Our target was uL24, a protein of the bacterial large ribosomal subunit: MASSNQKNKLHVKTGDRVLVISGKDKGKIGNIKKTLLKASRVVVEGVNIVTKAMKPNPMKNIQGGLVKLEAPINASNVMLYCSKCEKPSRIRHEVLESGRKVRVCKKCGEQVD

We started from this 72-residue minibinder: QSPEERARVERIVDEAVAAFRRRLALHADLDDGDRYENAVKAWMELGDEAERSLDPATYMLVLRRGTDVIFQ

The two are predicted to dock like this:
């Protein structure tokens, strides 16, 4: 049964640019494609790839190809990557004059939302 | 390829994708992590079955449509 409770929150969300800080893909930078909140995992573009291939067949003008699919990694293995600083950074929350709460880069203060 | 051949391929792909969606629906009660892992496994199996039974272009189209289903 799916829960409507949103207590399972992650430090990152879909669309965030992240750096992988541990595991086999350490050092890779990519955008989060999907968050798996209950599992505390994320799917990151270009990270933890599963591949299916098609062999080339020149007789039929088939060049071959790859289809790739990202498998999830633990959310603790990623850190937000600030595009403005071009460095991994933590975030903090800031309240705008409008009253809205936004995430900002702790190092440069740029709004990441 | 003729319009008729394109239509036949599209029907084959649509049927394969529909079966794939039904398989994923069997796991709707699992948490999101388990659902995603099962979807990846089902996609790998879809690929293996399609590779055995379909021409290369149709096979690749089934695979690509399968990834679209996973990320919807």
């Amino acid at each position: 049964m799916a829960s409507s409770n949103q207590k399972n929150k992650l430090h990152v969300k879909t669309g965030d640019r992240v750096l992988v800080i541990s595991g086999k893909d350490k050092g890779k930078i990519g955008n989060i494609k999907k968050t798996l909140l209950k599992a505390s995992r994320v799917v990151v573009e270009g990270v933890n790839i599963v591949t299916k291939a098609m062999k080339p067949n020149p007789m039929k003008n088939i060049q071959g190809g790859l289809v790739k699919l990202e498998a999830p990694i633990n959310a603790s293995n990623v850190m937000l990557y600030c595009s403005k600083c071009e460095k991994p950074s933590r975030i903090r929350h800031e309240v705008l004059e409008s009253g809205r709460k936004v995430r900002v880069c702790k190092k440069c203060g740029e709004q990441v939302d | 390829q003729s319009p008729e051949e394109r239509a036949r391929v599209e029907r084959i792909v649509d049927e394969a994708v529909a079966a794939f969606r039904r398989r994923l629906a069997l796991h709707a009660d699992l948490d999101d992590g388990d659902r995603y892992e099962n979807a990846v496994k089902a996609w790998m199996e879809l690929g293996d079955e399609a590779e055995r039974s379909l021409d290369p272009a149709t096979y690749m189209l089934v695979l690509r449509r399968g990834t679209d289903v996973i990320f919807q």

The site lay mostly on the target's strands, which offered the hydrophobic side chains of Leu36, Val43, Met54, Val67 and Leu69, along with lysines such as Lys33, Lys34 and Lys52. A short helix, Leu37 to Ala39, and the loop residues Ile62 and Pro72 completed it. The binder met this surface mainly with its second and third helices.

Every structure and outcome you'll meet here was computed, and none was measured in an experiment. Each design was compared with the parent sequence, meaning the best one up to that point.

## Design 1: M60W

Binding after M60W was predicted to be weaker. Met60, on the binder's third helix, had rested against the target's Met54, Leu66 and Val67. With tryptophan there, the binder could not be placed reliably, so perhaps a rigid double ring was too bulky for a space that suited a flexible chain.

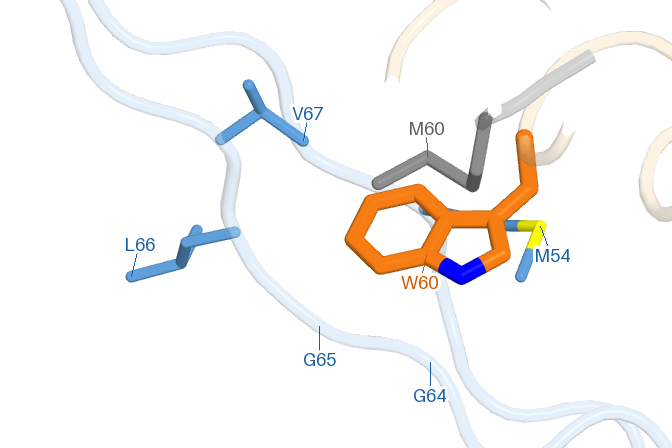
M60W near the target's Met54, Leu66 and Val67, with the old side chain gray, the new one orange and target residues blue. Here and below, any dashes link polar atoms that lie close in one sampled model; only those that persist from model to model count as bonds in the text.

## Design 2: D48Q

The D48Q variant was predicted to bind less strongly. Asp48, on the binder's second helix, had formed a salt bridge with the target's Lys52. Glutamine can hydrogen bond but carries no charge, and losing that attraction may be why no dependable binding arrangement emerged.

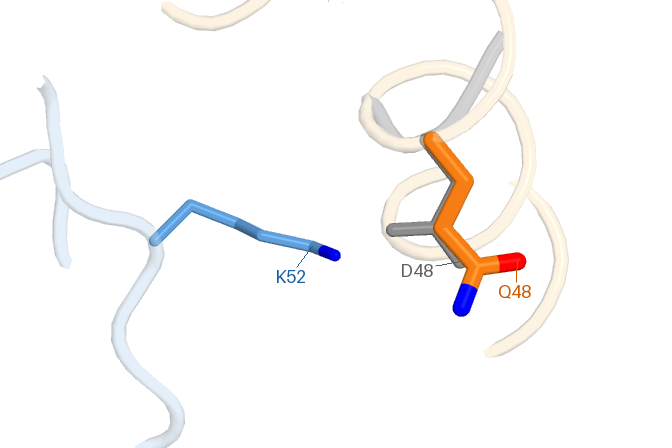
D48Q laid onto the parent's pose, beside the target's Lys52.

## Design 3: F71H

After F71H, the modelled binder held on about as tightly as its parent. Phe71, at the end of the binder's third helix, had touched the target's Lys33, Val43 and Leu69. Histidine kept only Leu69, suggesting that the other contacts added little. We stayed with phenylalanine.

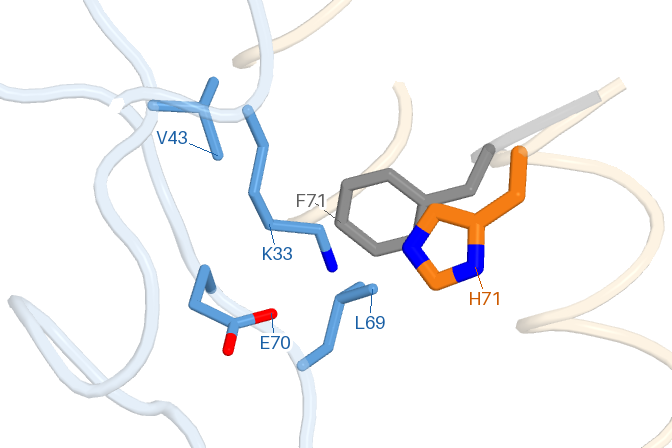
F71H with the target's Lys33, Val43 and Leu69.

## Design 4: M44Q

All told, the M44Q variant was predicted to bind more weakly. Met44, on the binder's second helix, had leaned on the target's Lys52, and glutamine left the complex uncertain. Remember that lysine has a long hydrocarbon stem, which probably made a better partner for methionine than for a polar amide.

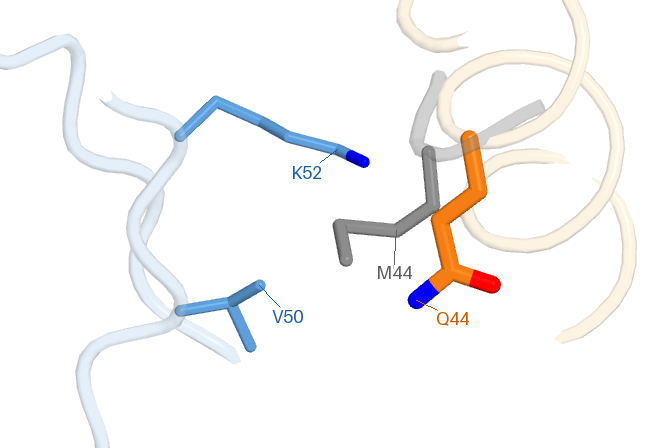
M44Q laid onto the parent's pose, near the target's Val50 and Lys52.

## Design 5: F71L

For F71L, we expected stronger binding than the parent's. Like histidine, leucine kept the target's Leu69 while giving up Lys33 and Val43, so the contacts alone didn't explain the gain. A compact, nonpolar side chain may simply have sat more comfortably there. This became the parent sequence.

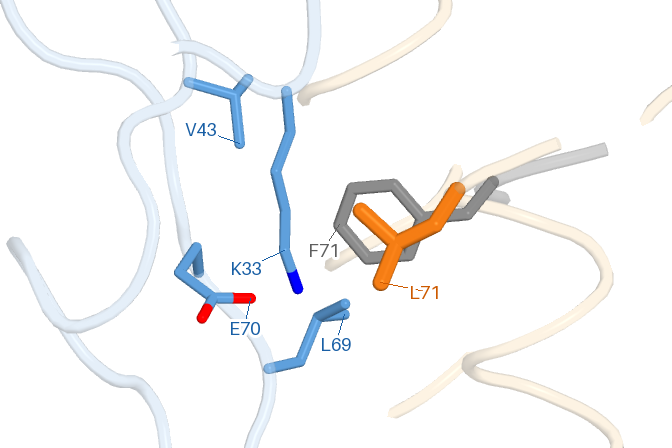
F71L with the target's Lys33, Val43 and Leu69.

## Design 6: L63I

The predicted affinity of L63I came out behind the parent's. Leu63, on the binder's third helix, had lain against the target's Lys52 and Val67, and isoleucine did too. With the partners unchanged, we could only guess at shape: isoleucine branches next to the backbone, which restricts how it sits in a helix.

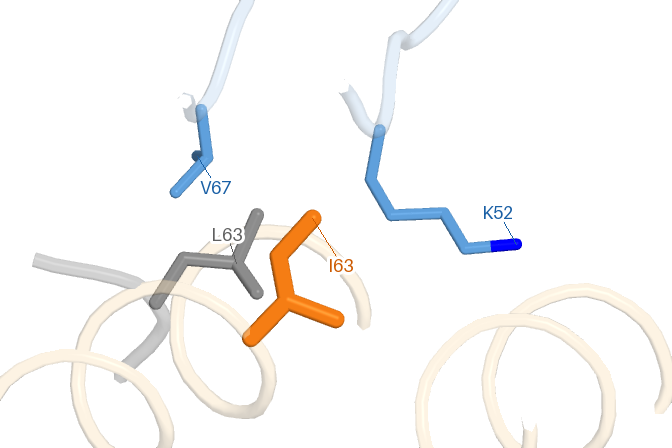
L63I beside the target's Lys52 and Val67.

## Design 7: P56L

Computed binding after P56L was much weaker. Pro56, early in the binder's third helix, had nestled against the target's Met54 and Ile62. Leucine is hydrophobic too, yet it yielded no trustworthy complex. Proline's compact ring may have both fitted this spot and helped set the start of the helix.

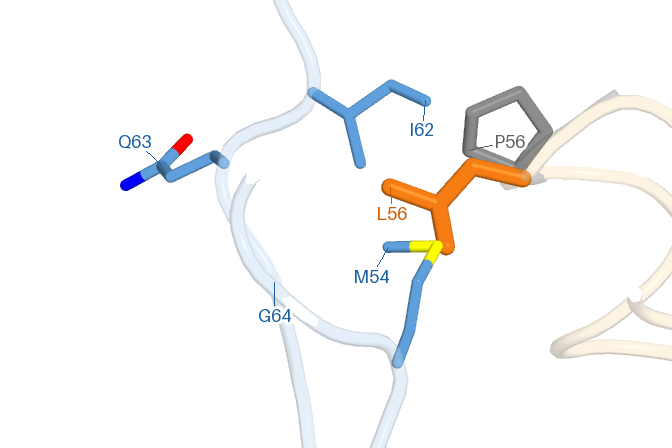
P56L laid onto the parent's pose, near the target's Met54 and Ile62.

## Design 8: M60G

The M60G variant was expected to bind less strongly. The binder's Met60 had covered the target's Met54 and the stretch from Gly65 to Val67. Glycine made no lasting contact, and the binder's Pro56 also came away from Met54. Removing the side chain likely left a gap, and glycine tends to loosen helices as well.

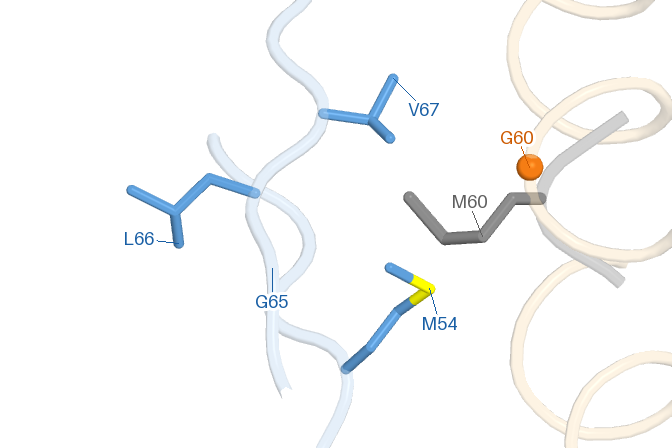
M60G with the target's Met54, Gly65, Leu66 and Val67.

## Design 9: D48W and T67A

After D48W and T67A together, the binder was predicted to hold on far more loosely. Its Asp48 had paired with the target's Lys52, and its Thr67, on the third helix, had touched Leu69. The variant had no convincing placement. Losing the charge again was a plausible cause, but we couldn't separate the two mutations.

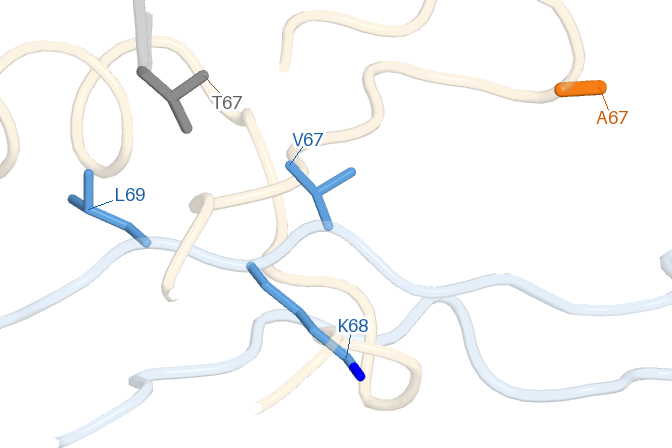
T67A laid onto the parent's pose, near the target's Val67, Lys68 and Leu69.

## Design 10: Y59A

All told, Y59A was predicted to bind much more strongly. Tyr59, on the binder's third helix, had hydrogen bonded to the backbone of the target's Ala53 and pressed on Met54. Alanine only grazed Met54.

But look at the neighbours. The binder's Glu51 and Leu63 now reached Met54, and Glu51 gained a hydrogen bond to the backbone of the target's Lys55. Meanwhile, the binder's Pro56 lost Met54 and its Met60 lost Leu66. The large ring may have been obstructing a better fit. Y59A joined F71L in the parent sequence.

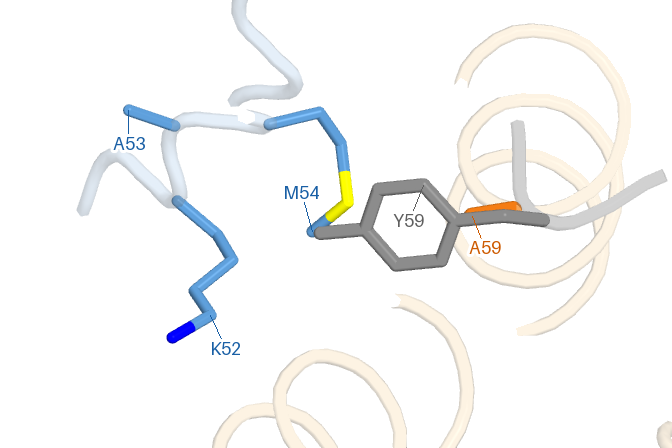
Y59A with the target's Lys52, Ala53 and Met54.

## Design 11: M60A

For M60A, we expected weaker binding than the new parent's. Alanine merely brushed the target's Met54, Gly65 and Val67, which methionine had covered, and the binder's Leu63 lost Met54. Since alanine suits helices, this pointed to missing reach, which could explain the glycine result too.

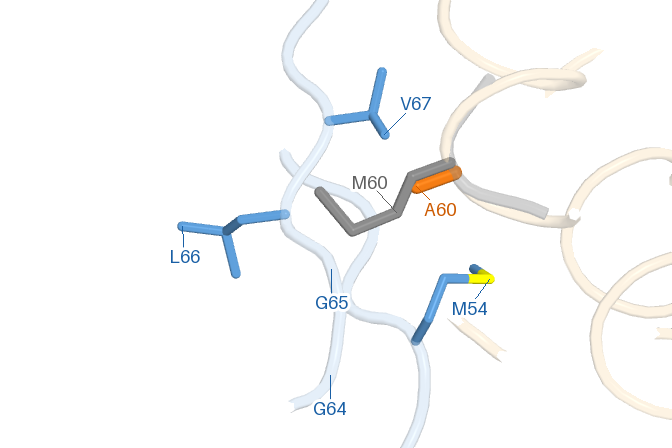
M60A near the target's Met54, Gly65 and Val67.

## Design 12: D32N

The predicted affinity of D32N came out far behind. Asp32, at the start of the binder's second helix, had touched the target's Leu36 and Lys38 and hydrogen bonded to the backbone of Leu37, Lys38 and Ala39. Asparagine held none of this steadily, and the binder's Leu71 lost a contact it had by then made with Lys33.

Why would such a similar shape differ so much? The first turn of a helix exposes backbone NH groups, and a negative carboxylate probably capped the target's short helix far better than a neutral amide could.

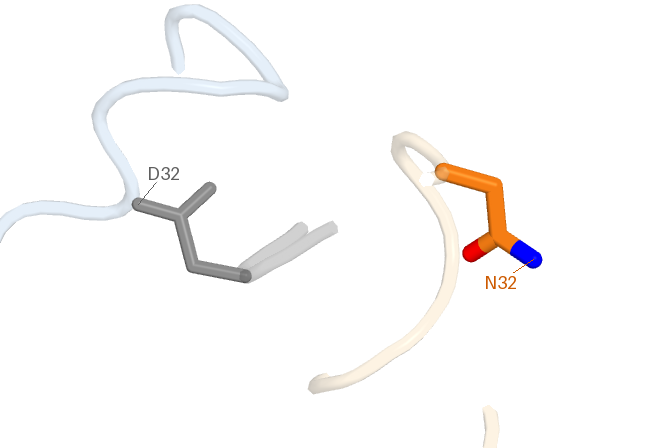
D32N with the old binder laid onto the new pose, where no target residue is close enough to be drawn.

## Design 13: L63F

Binding after L63F was predicted to be much weaker. Phenylalanine kept leucine's partners on the target, Lys52, Met54 and Val67. The binder even added a salt bridge from Glu51 to Lys52 and a contact from Ile70 to Leu69. So the contacts didn't account for the drop, though the stiff ring may have fitted poorly.

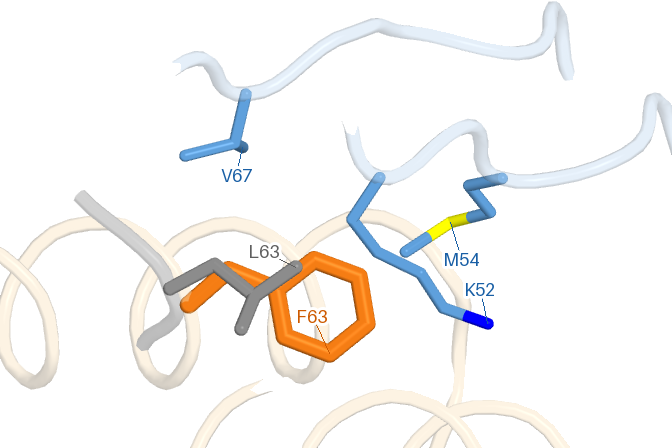
L63F among the target's Lys52, Met54 and Val67.

## Design 14: D32A

The D32A variant was predicted to bind far less strongly. Alanine lost aspartate's hydrogen bonds to the target's short helix and scarcely reached Leu36. The binder's Leu71 again left Lys33, although its Met44 picked up Val50. Together with asparagine, this argued that the carboxylate itself mattered.

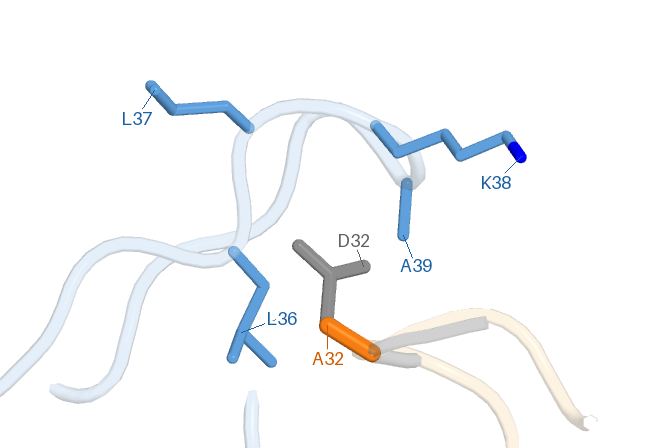
D32A beside the target's Leu36, Leu37, Lys38 and Ala39.

## Design 15: M60E

After M60E, the modelled binder held on about as tightly as its parent. Glutamate lost methionine's contact with the target's Met54 and only skimmed Gly65 and Val67. However, the binder's Arg64 gained a hydrogen bond to the backbone of Leu66, and its Ile70 met Leu69, which may have compensated. We kept methionine.

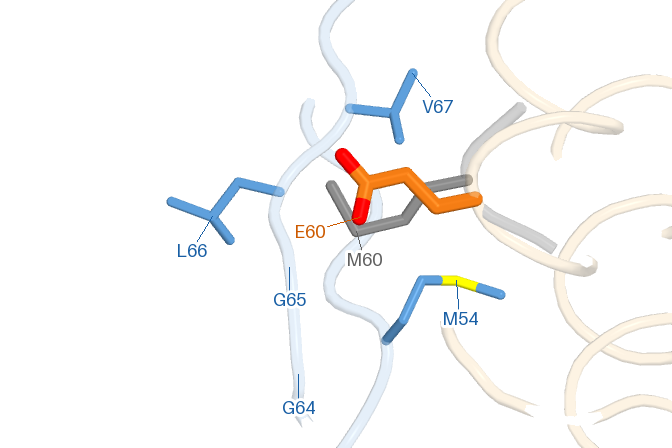
M60E near the target's Met54, Gly65, Leu66 and Val67.

## Design 16: L71W

All told, L71W was predicted to bind much more weakly. The binder's Leu71 had sat against the target's Lys33 and Leu69, whereas tryptophan left the binder's position in doubt. Phenylalanine and histidine had both been accommodated here, so the larger double ring probably exceeded the available room.

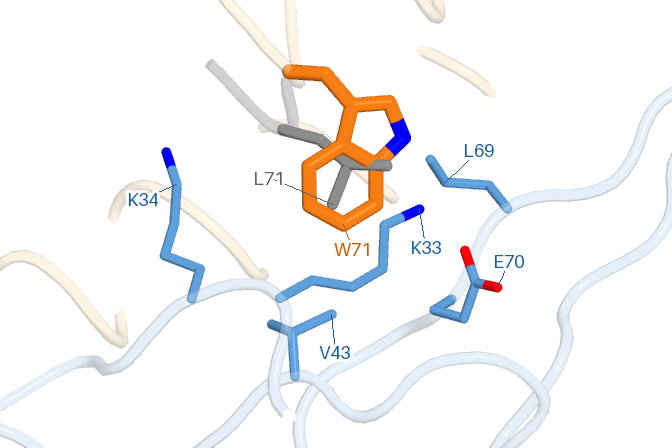
L71W with the target's Lys33, Lys34, Val43 and Leu69.

## Design 17: V40M and L63M

For V40M with L63M, we expected stronger binding than the parent's. On the binder's second helix, Val40 had touched the target's Val50 and Leu69. Methionine kept Leu69 and traded Val50 for Ala71 and Pro72. At binder position 63, methionine kept Met54 and Val67 but released Lys52. Elsewhere, the binder's Ile70 gained Leu69, its Thr67 lost that contact, and its Glu51 left Met54.

Flexible, unbranched chains may have followed this surface better, but we couldn't credit either mutation alone. Both went into the parent sequence.

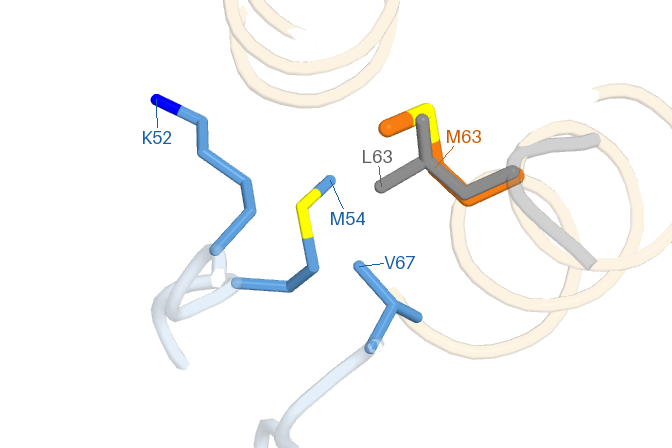
L63M with the target's Lys52, Met54 and Val67.

## Design 18: A50M

The predicted affinity of A50M came out far behind. Ala50, on the binder's second helix, had lightly touched the target's Met54, and methionine found no steady partner. The binder's Glu51 and Thr67 regained Met54 and Leu69, respectively, but its Gln72 lost a backbone hydrogen bond to Lys34. The extra bulk may have shifted the helices, though the cause wasn't clear.

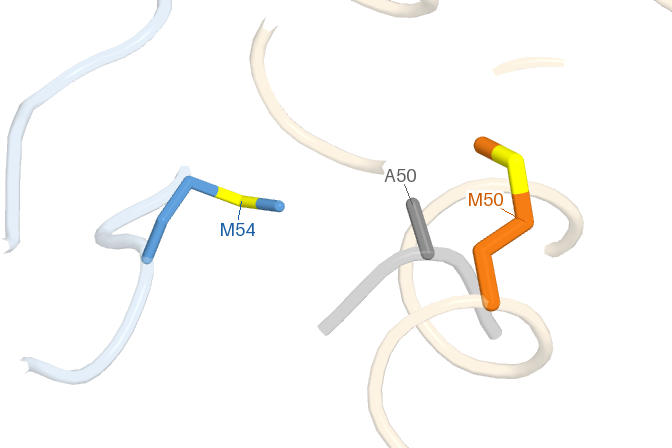
A50M near the target's Met54.

## Design 19: Y36W

Binding after Y36W was predicted to be weaker. Tyr36, on the binder's second helix, had rested on the target's Lys34, Leu36, Val43 and Pro72 while hydrogen bonding to the backbone of Glu70. Tryptophan lost Lys34 and that bond, and the binder's Met40 moved from Ala71 and Pro72 to Val50. Tyrosine probably offered both the appropriate size and a well-placed hydroxyl.

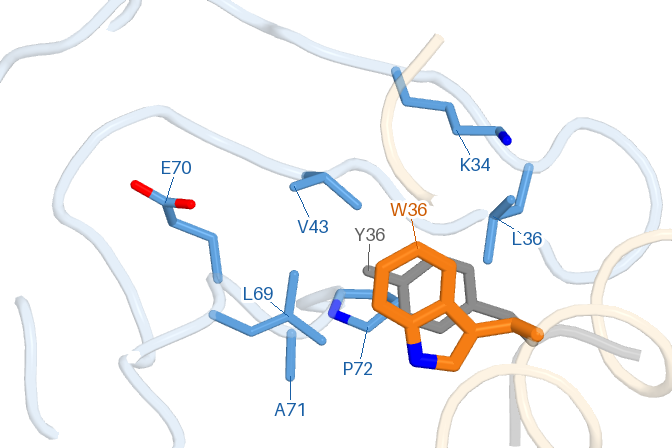
Y36W among the target's Lys34, Leu36, Val43, Glu70 and Pro72.

## What the predictions favored

The best design overall was design 17, carrying V40M, Y59A, L63M and F71L. Its interface was modelled with confidence, and it was predicted to bind much more strongly than the starting design.

Here was its sequence: QSPEERARVERIVDEAVAAFRRRLALHADLDDGDRYENAMKAWMELGDEAERSLDPATAMLVMRRGTDVILQ

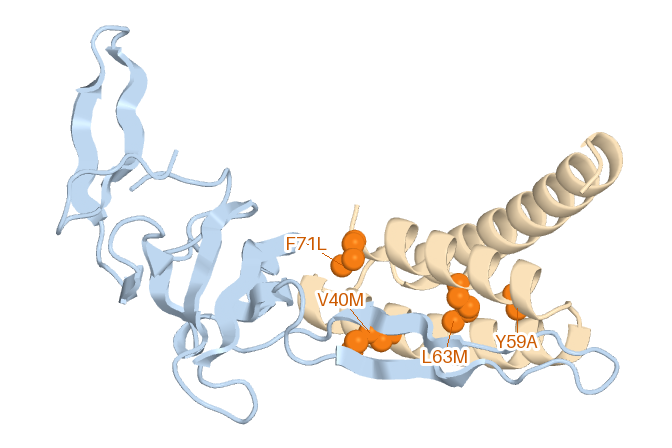
The final complex, with the target pale blue, the binder pale orange and the side chains that differ from the start as orange spheres.

So what did this target want? The predictions favored well-placed polar anchors on the binder: Asp32 at the target's short helix, Asp48 opposite Lys52, and Tyr36 reaching the backbone of Glu70.

Between those anchors, they favored hydrophobic side chains of moderate size. These were the binder's Met44 against Lys52, Pro56 against Ile62, Leu71 against Lys33 and Leu69, and the jointly introduced Met40 and Met63 along the surface formed by Met54, Val67 and Leu69. Binder position 60 preferred a long, flexible chain, with glutamate doing about as well as methionine, while positions 50 and 59 did better as alanine. The binder's Trp43 also lay across Lys52 and Val67 to Leu69, and its tail hydrogen bonded to Lys34, though neither feature was tested directly.

The predictions argued against neutralizing either aspartate, making position 44 polar, replacing Pro56 with leucine, or cutting position 60 down to alanine or glycine. They also disfavored isoleucine or phenylalanine at 63 and tryptophan at 36, 60 or 71. A larger side chain was no guarantee of a better fit, and the one large predicted gain came from trimming a tyrosine to alanine.